Mutations in a minibinder against a ubiquitin-like protease domain protein

The target was the ubiquitin-like protease family profile domain-containing protein of Parnassius mnemosyne.

Target sequence, possibly one domain of the protein: MDTLDVQQHLKKIHPSLENNVYAANRLPMYTHVPTYIICNLDTDDKPGSHWVALYIDTNDVGQYFDSYGLSPVRYHLEFLKRNCKRWNWNVDRIQNEWTSVCGEYCLMYLLYKFQGCSIHSFTSIFTRNTLYNDILVDEMFRSYFIDNK

Starting binder sequence: QGIKNYLRYLYMYLKDLAEGAKKGEDPEFISKRFKKARKMLIEALKDLLASGDKNYDPKIIKEIIKILEKVKTTDDFTKVEKLLDKKFDKLLN

Modelled complex:
Amino acid sequence: MDTLDVQQHLKKIHPSLENNVYAANRLPMYTHVPTYIICNLDTDDKPGSHWVALYIDTNDVGQYFDSYGLSPVRYHLEFLKRNCKRWNWNVDRIQNEWTSVCGEYCLMYLLYKFQGCSIHSFTSIFTRNTLYNDILVDEMFRSYFIDNK
Amino acid sequence: QGIKNYLRYLYMYLKDLAEGAKKGEDPEFISKRFKKARKMLIEALKDLLASGDKNYDPKIIKEIIKILEKVKTTDDFTKVEKLLDKKFDKLLN
Repeated sequence: MDTLDVQQHLKKIHPSLENNVYAANRLPMYTHVPTYIICNLDTDDKPGSHWVALYIDTNDVGQYFDSYGLSPVRYHLEFLKRNCKRWNWNVDRIQNEWTSVCGEYCLMYLLYKFQGCSIHSFTSIFTRNTLYNDILVDEMFRSYFIDNK
Repeated sequence: QGIKNYLRYLYMYLKDLAEGAKKGEDPEFISKRFKKARKMLIEALKDLLASGDKNYDPKIIKEIIKILEKVKTTDDFTKVEKLLDKKFDKLLN
């Protein structure tokens, strides 16, 4: 899933979200809340490797979503420190190591956040069976972003 | 394909933690995250080795695992970072 694909899918959640896709080094200095961002781990001089999601609520509380369950570092950590009173992240890996569905996870996460759902509502759907999780997220993604034209 | 990106991410994450340590960032947080990510990277490399995937040279995989098993801290990682950069580049292109 490339940047243009992510933009098209964000637009389906809401037109105002379409341009909220960034390379790591292109994250805005400051942002208005609520914030919904999909960000690459790579800088804009690279083809991109992995998508993460950044959410900031109207109380300036941030959430970092990574399907591999690693905490933010570098650009993403600096963005959160700059824009949030505090932040948290998901600590468990839910994506299988052999698949390339990080974009789907990020889009489904932001859809849940845009609909007012908690991160717990989203993450509680998934288990330690990462292969099953990937099948489930793909079905959820297709249902909303592909089949619901 | 997905394993390639997963390995790149885990390696980049270790590099970013080591850079944070050089800046004097929270040493307890960095140590905890480094140990976790190192273990995940070793496990992923062992999974790749066990898969027999012909696109990845098993000798290089074994060499990387051997180096990472001796790395306990971000300081240890910094000492071998240039060597690991070369081996990961050769493994992943």

All structures and changes in binding described here were predicted by computation, and none was measured.

(1) The first design changed binder methionine 40 to isoleucine in helix 2, where the methionine had rested against target Leu70. The calculation disfavored it relative to the starting binder, which remained the baseline. Ile40 only grazed that leucine, and binder Asn5 and Asp47 lost their packing against target Ser49 and Glu97, respectively. The shorter, branched side chain probably lacked the reach of methionine.

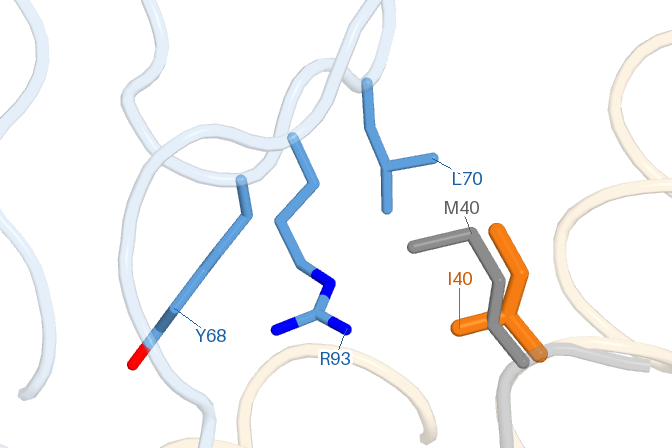
Methionine 40 to isoleucine, with the old side chain in gray, the new one in orange, and target Tyr68, Leu70 and Arg93 in blue. Throughout, dashed lines are the polar contacts of just the one model drawn; the text goes by what most predictions agree on, which may be fewer bonds.

(2) The mutation of glutamate 19 to aspartate shortened a helix 1 residue that had no stable contact with the target. It was predicted to be harmless but brought no gain, and was not kept. Asp19 likewise found no lasting partner, which may explain why length mattered little.

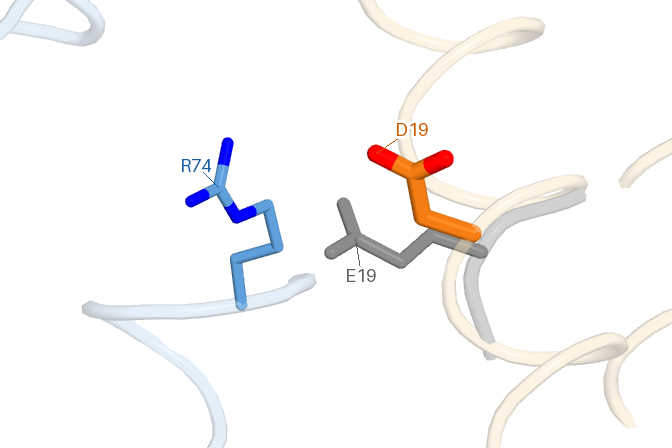
Glutamate 19 to aspartate, shown with target Arg74.

(3) In helix 2, alanine 44 to valine enlarged a residue that lightly touched target Glu97. This design was inferior by the score. Val44 packed against the glutamate, while binder Asp47 ceased to do so. A greasy group beside a carboxylate, or the poorer helix-forming tendency of valine, could account for the cost.

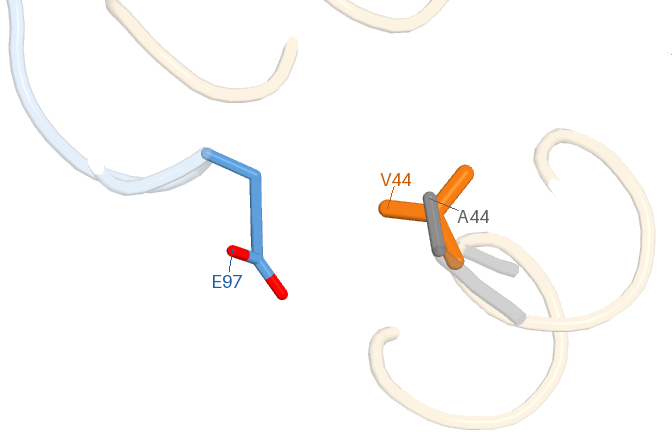
Alanine 44 to valine beside target Glu97.

(4) Isoleucine 3 to methionine was combined with arginine 8 to glutamine, both in helix 1. Ile3 had lain against target Glu97 and Trp98, with a backbone-to-backbone hydrogen bond to the former, and Arg8 had formed a salt bridge with target Asp42. The calculation showed no preference, and the baseline stood. Met3 preserved the isoleucine's contacts, Gln8 lost the salt bridge, and binder Tyr6 gained a hydrogen bond to target Arg93. The bridge appeared dispensable, although compensation could not be excluded.

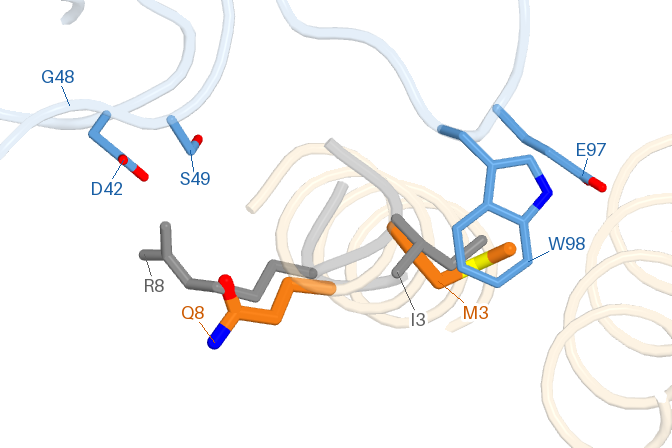
Isoleucine 3 to methionine and arginine 8 to glutamine, with target Asp42, Ser49, Glu97 and Trp98.

(5) Aspartate 16 to glutamate lengthened a helix 1 residue that contacted target Val73 and Arg74 and formed a salt bridge with the arginine. The mutation was predicted to be helpful, and this design became the baseline. Glu16 had the same partners, so no new contact explained the gain. Its extra methylene may have eased the geometry of the ion pair, and glutamate also generally suits a helix better than aspartate.

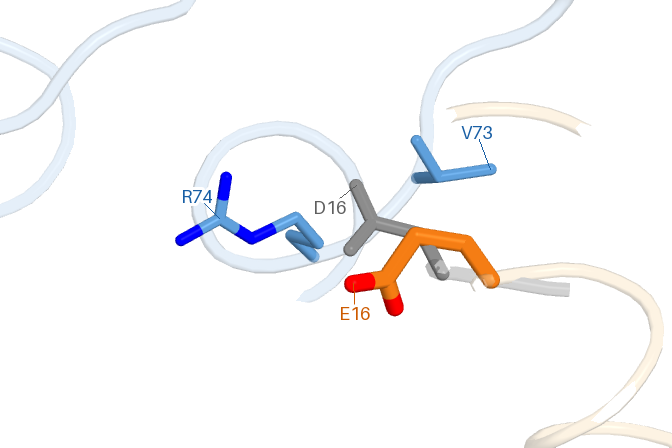
Aspartate 16 to glutamate next to target Val73 and Arg74.

(6) Arginine 8 to asparagine and glutamate 16 to lysine altered the helix 1 residues that formed salt bridges with target Asp42 and Arg74, respectively. The calculation strongly disfavored the pair. Both bridges disappeared, although Lys16 still lay against target Val73 and Arg74. Among other shifts, binder Glu19 paired with that arginine and binder Asn5 left target Ser49. Because loss of the Arg8 bridge had been tolerated in design 4, placing a positive lysine beside the target's arginine was the likelier cause.

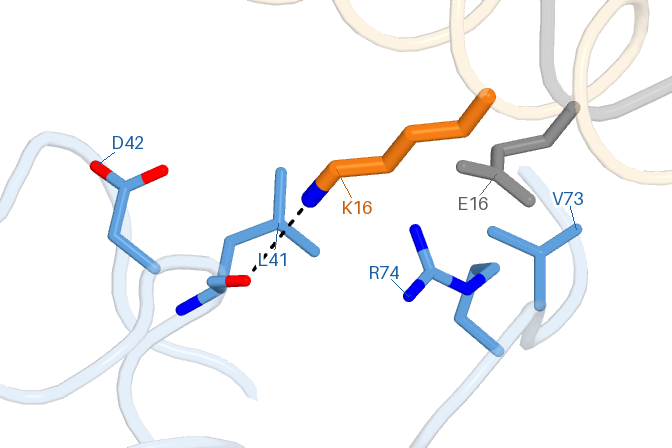
Glutamate 16 to lysine, with target Leu41, Asp42, Val73 and Arg74.

(7) The next design carried tyrosine 6 to isoleucine and leucine 10 to lysine in helix 1. Tyr6 had nestled against target Tyr68, Arg93 and Glu97, while Leu10 had brushed target Leu70. The result was far inferior by the score. The binder could not be placed reliably on the target, so no new contacts could be assigned. Removal of the broad aromatic ring, introduction of a charge near a hydrophobic patch, or both may have been responsible.

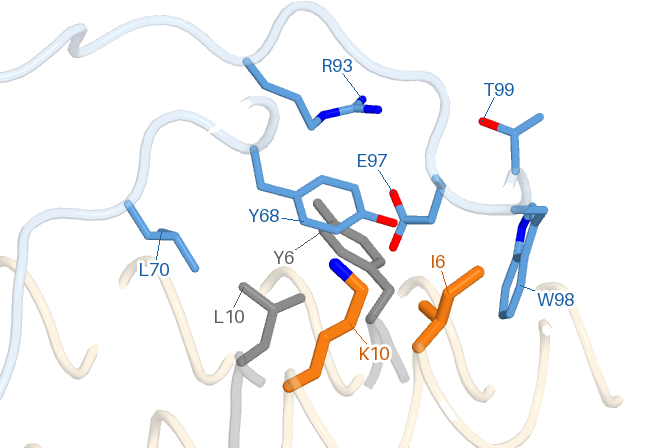
Tyrosine 6 to isoleucine and leucine 10 to lysine, with target Tyr68, Leu70, Arg93 and Glu97.

(8) Phenylalanine 29 to tyrosine and lysine 36 to arginine were made in helix 2. Phe29 had contacted target Trp89, and Lys36 had hydrogen-bonded to the backbone of target Gly69 and Val91. The predicted effect was neutral, and neither was retained. Arg36 kept those bonds, whereas Tyr29 left the tryptophan to pack against target Leu77 and hydrogen-bond to target Ser71 and the Pro72 backbone. These gains may have been offset, since binder Asn5 lost target Ser49 and binder Glu25 approached the like-charged target Glu78.

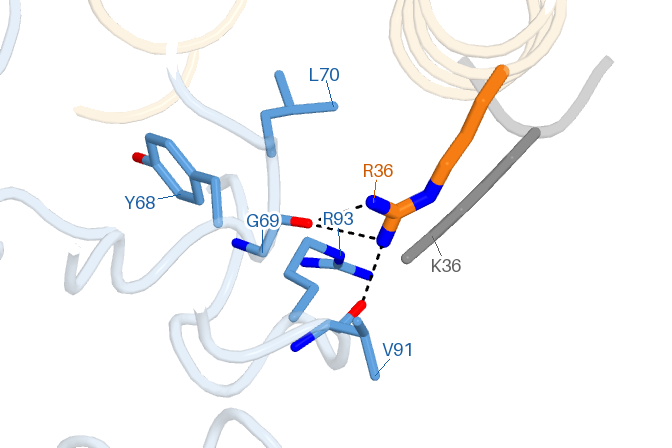
Lysine 36 to arginine, with target Gly69, Leu70, Val91 and Arg93.

(9) Isoleucine 3 to leucine was paired with alanine 44 to arginine. Ile3 had engaged target Glu97 and Trp98, and Ala44 had just reached the same glutamate. Together the mutations were predicted to be very harmful. Arg44 formed a salt bridge with target Glu97, but Leu3 lost both packing and the backbone hydrogen bond there, keeping only the tryptophan contact. Binder Asn5 and Tyr6 also parted from target Ser49 and Arg93, respectively. The new ion pair apparently could not offset a loosening of the start of helix 1, which either mutation might have caused.

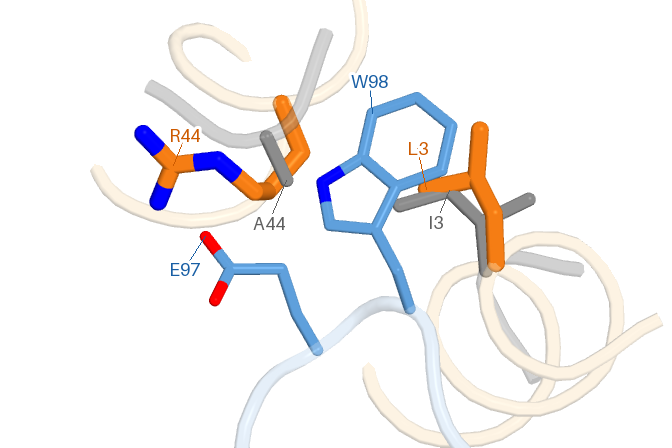
Isoleucine 3 to leucine and alanine 44 to arginine near target Glu97 and Trp98.

(10) Glutamate 28 to aspartate affected a helix 2 position without a persistent target contact. By the score, the design was level with the baseline, which was kept. Asp28 also stayed out of the interface, presumably leaving the target indifferent to the change.

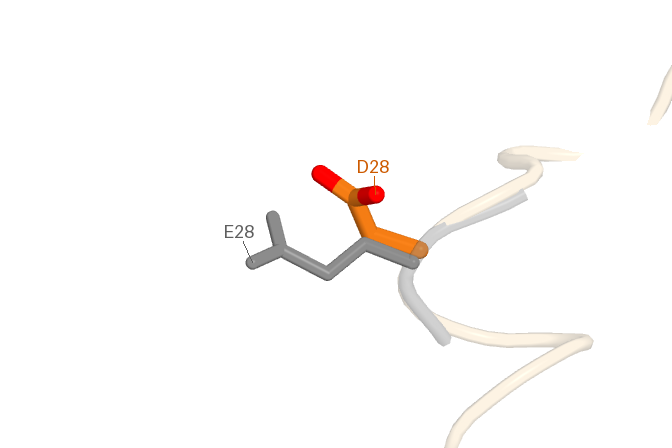
Glutamate 28 to aspartate, with no target residue near enough to be drawn.

(11) Glutamine 1 to asparagine, in the N-terminal loop, accompanied phenylalanine 77 to leucine, in helix 4. Gln1 had skimmed target Trp98 and Ser100, and Phe77 had made no sustained contact with the target. The calculation favored this design, and both mutations entered the baseline. Asn1 kept only a faint contact with target Ser100, and binder Leu77 acquired none. The contacts did not explain the gain, and neither mutation could be credited alone.

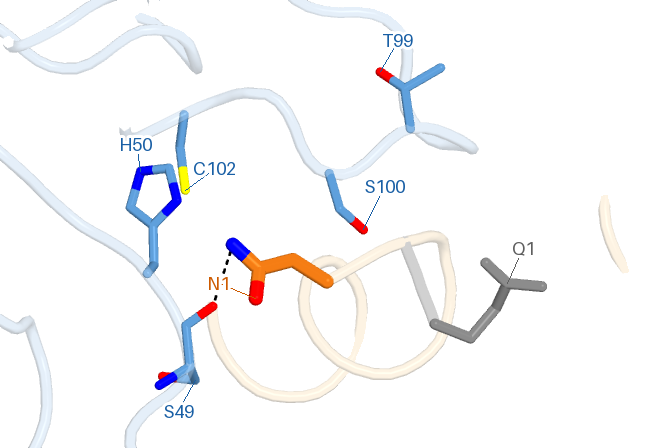
Glutamine 1 to asparagine, with the old binder laid onto the new pose, near target Ser49, His50, Thr99 and Ser100.

(12) Tyrosine 6 to phenylalanine was tested with lysine 36 to arginine. Tyr6 had packed against target Tyr68, Arg93 and Glu97, and in this baseline Lys36 had bonded to the backbone of target Val91. The pair was predicted to be harmless, without benefit, and was not adopted. Phe6 retained the packing, and Arg36 bonded to the backbone of both target Gly69 and Val91. This suggested that position 6 worked through its ring and had little need of the hydroxyl.

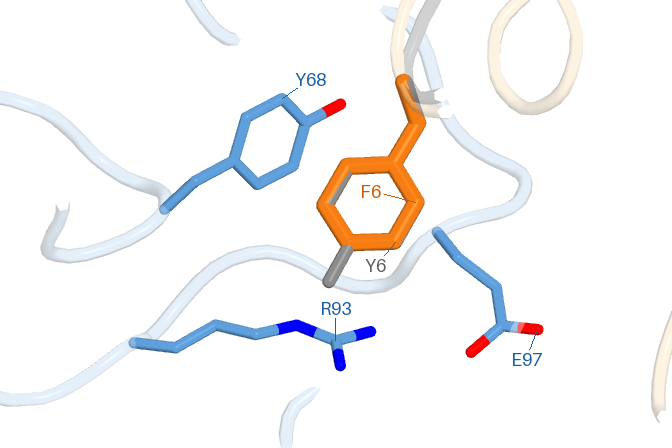
Tyrosine 6 to phenylalanine among target Tyr68, Arg93 and Glu97.

(13) Lysine 23 to arginine, in helix 1, was joined by arginine 33 to glutamine, in helix 2. Lys23 had lacked a stable target partner, and Arg33 had only grazed target Ser71. Superior by the score, this design became the baseline. Arg23 remained unengaged, and Gln33 lightly touched target Ser71 and Trp89. Binder Phe29 now also packed against that serine, while binder Glu25 came near target Glu78. A smaller residue at position 33 may have let helix 2 settle closer, but the mutations were not tested separately.

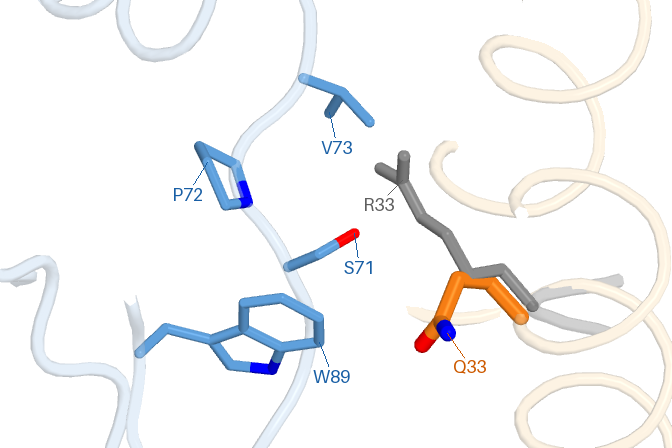
Arginine 33 to glutamine, with target Ser71, Pro72, Val73 and Trp89.

(14) Tyrosine 9 to phenylalanine, in helix 1, was combined with glutamate 25 to glutamine, in the following loop. Tyr9 had sat among target Leu41, His50, Asp66, Tyr68 and Leu70, hydrogen-bonding to the aspartate, and Glu25 had lain near target Glu78. The design was heavily disfavored by the calculation. Phe9 lost all contact with the aspartate but kept its other neighbors, and Gln25 merely brushed target Leu77. Since the loop mutation removed a likely repulsion, the more plausible cause was a target carboxylate deprived of its hydroxyl partner.

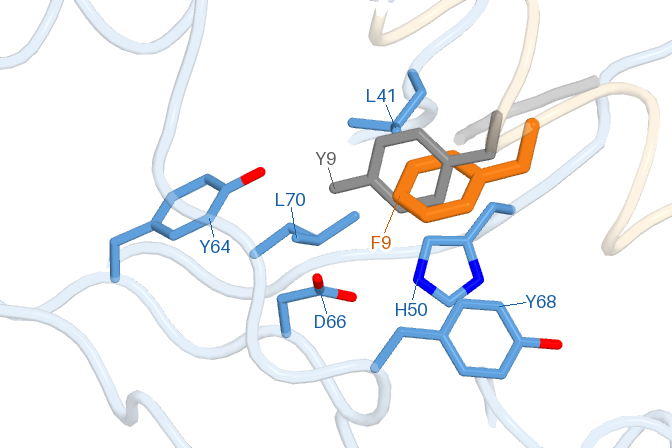
Tyrosine 9 to phenylalanine among target Leu41, His50, Asp66, Tyr68 and Leu70.

(15) Isoleucine 3 to alanine and leucine 10 to isoleucine were introduced in helix 1. Ile3 had contacted target Glu97 and Trp98, and Leu10 by now rested against target Leu70. The combination was predicted to be harmful. Ala3 kept the tryptophan contact but lost its packing and backbone hydrogen bond with the glutamate, and Ile10 scarcely reached the leucine. Binder Phe29, Asp47 and Ser51 also lost contacts. Poorer filling of space at either mutated site probably loosened the fit.

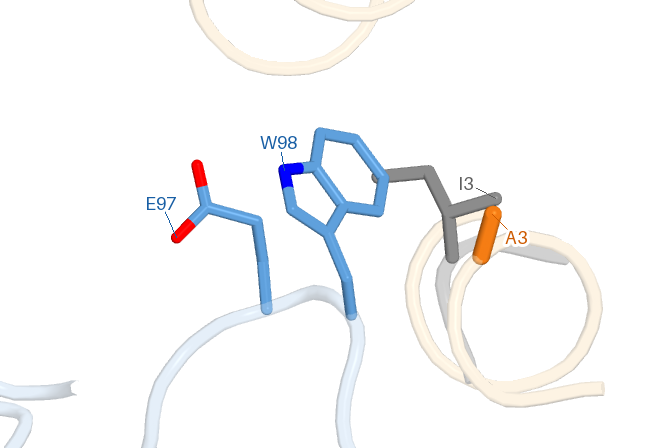
Isoleucine 3 to alanine beside target Glu97 and Trp98.

(16) Isoleucine 3 to methionine recurred, this time with glutamate 25 to arginine. Ile3 had lain against target Glu97 and Trp98, and Glu25 near target Glu78. The calculation neither favored nor disfavored the design, leaving the baseline unchanged. Met3 again preserved the packing and backbone hydrogen bond. Arg25 formed a salt bridge with target Glu78 but also approached target Lys81, perhaps exchanging one repulsion for another.

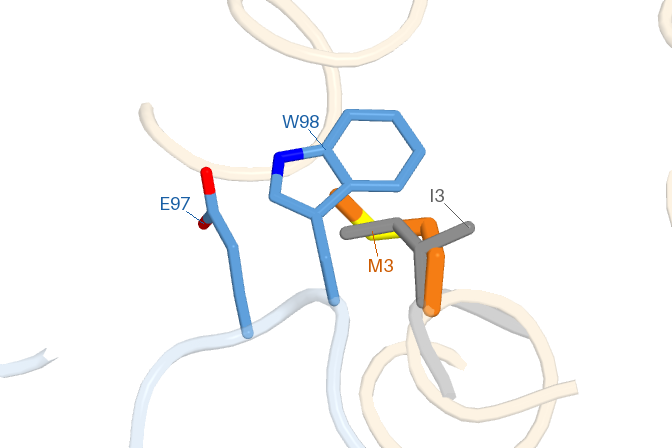
Isoleucine 3 to methionine beside target Glu97 and Trp98.

(17) Tyrosine 13 to lysine, in helix 1, came with aspartate 47 to proline, in helix 2. Tyr13 had covered target Leu70 and Val73 and hydrogen-bonded to the backbone and side chain of target Ser71. Asp47 had touched target Glu97 despite their shared charge. By the score, this design was greatly inferior. Lys13 kept the packing and backbone bond but exchanged the serine side chain for target Tyr64. Pro47 made no lasting contact, and binder Ser51 lost target Trp98. Loss of the aromatic ring and distortion of the helix by proline were both plausible causes.

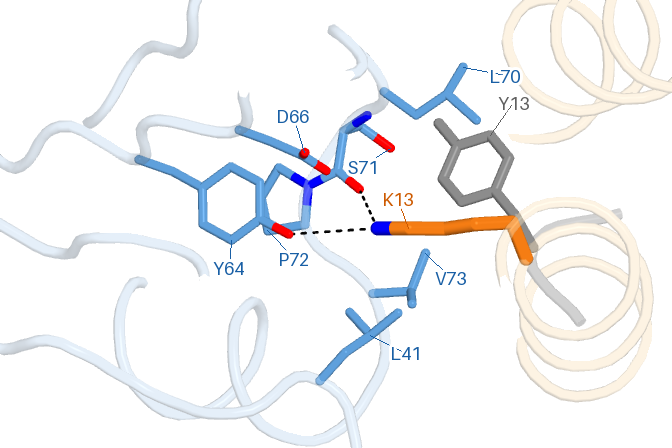
Tyrosine 13 to lysine, with target Tyr64, Leu70, Ser71 and Val73.

(18) Glutamine 33 to glutamate placed a negative charge on a helix 2 residue in light contact with target Ser71 and Trp89. It was predicted to make little difference and was not kept. Glu33 retained both faint contacts. Binder Met12 and Tyr13 gained packing against target Val73 and Ser71, respectively, while binder Phe29 left the serine and binder Glu25 drew away from target Glu78. This peripheral site appeared to accept an amide or an acid equally.

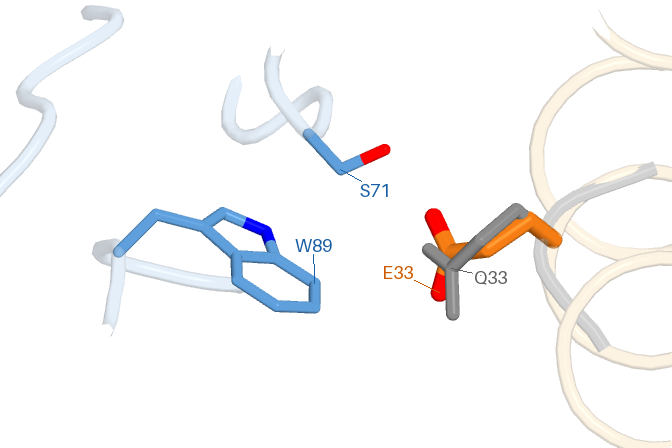
Glutamine 33 to glutamate near target Ser71 and Trp89.

The best binder overall was design 13, which was far superior to the start by the score and had a confidently predicted interface. It carried glutamine 1 to asparagine, aspartate 16 to glutamate, lysine 23 to arginine, arginine 33 to glutamine and phenylalanine 77 to leucine.

Final binder sequence: NGIKNYLRYLYMYLKELAEGAKRGEDPEFISKQFKKARKMLIEALKDLLASGDKNYDPKIIKEIIKILEKVKTTDDLTKVEKLLDKKFDKLLN

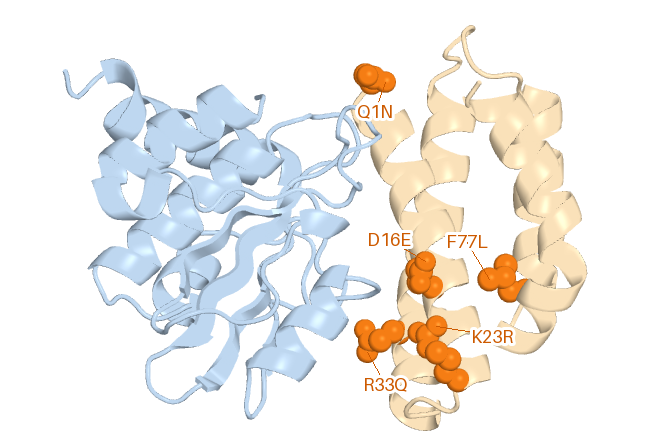
The final complex, with the target in pale blue, the binder in pale orange, and side chains that differ from the start as orange spheres.

The predictions favored an interface carried mainly by binder helix 1. At position 3, isoleucine or methionine maintained packing against target Glu97 and Trp98 along with the backbone hydrogen bond. An aromatic ring suited position 6, and leucine suited position 10. Tyrosine appeared best kept at positions 9 and 13, where it combined packing around target Leu70 with hydrogen bonds to target Asp66 and Ser71, respectively. These preferences were inferred from paired mutations, whereas single mutations supported glutamate at position 16, facing target Arg74, and methionine at position 40 in helix 2, reaching target Leu70. Either lysine or arginine at position 36 could bond to the target backbone.

The calculation disfavored isoleucine at position 40 and valine in place of the small Ala44. It also disfavored paired changes that included leucine or alanine at position 3, isoleucine at 6, phenylalanine at 9, lysine at 10, 13 or 16, or proline at 47. Added salt bridges did not ensure better predicted binding, and the favored designs left the central aromatic and hydrophobic residues intact while changing positions at or beyond the rim of the interface.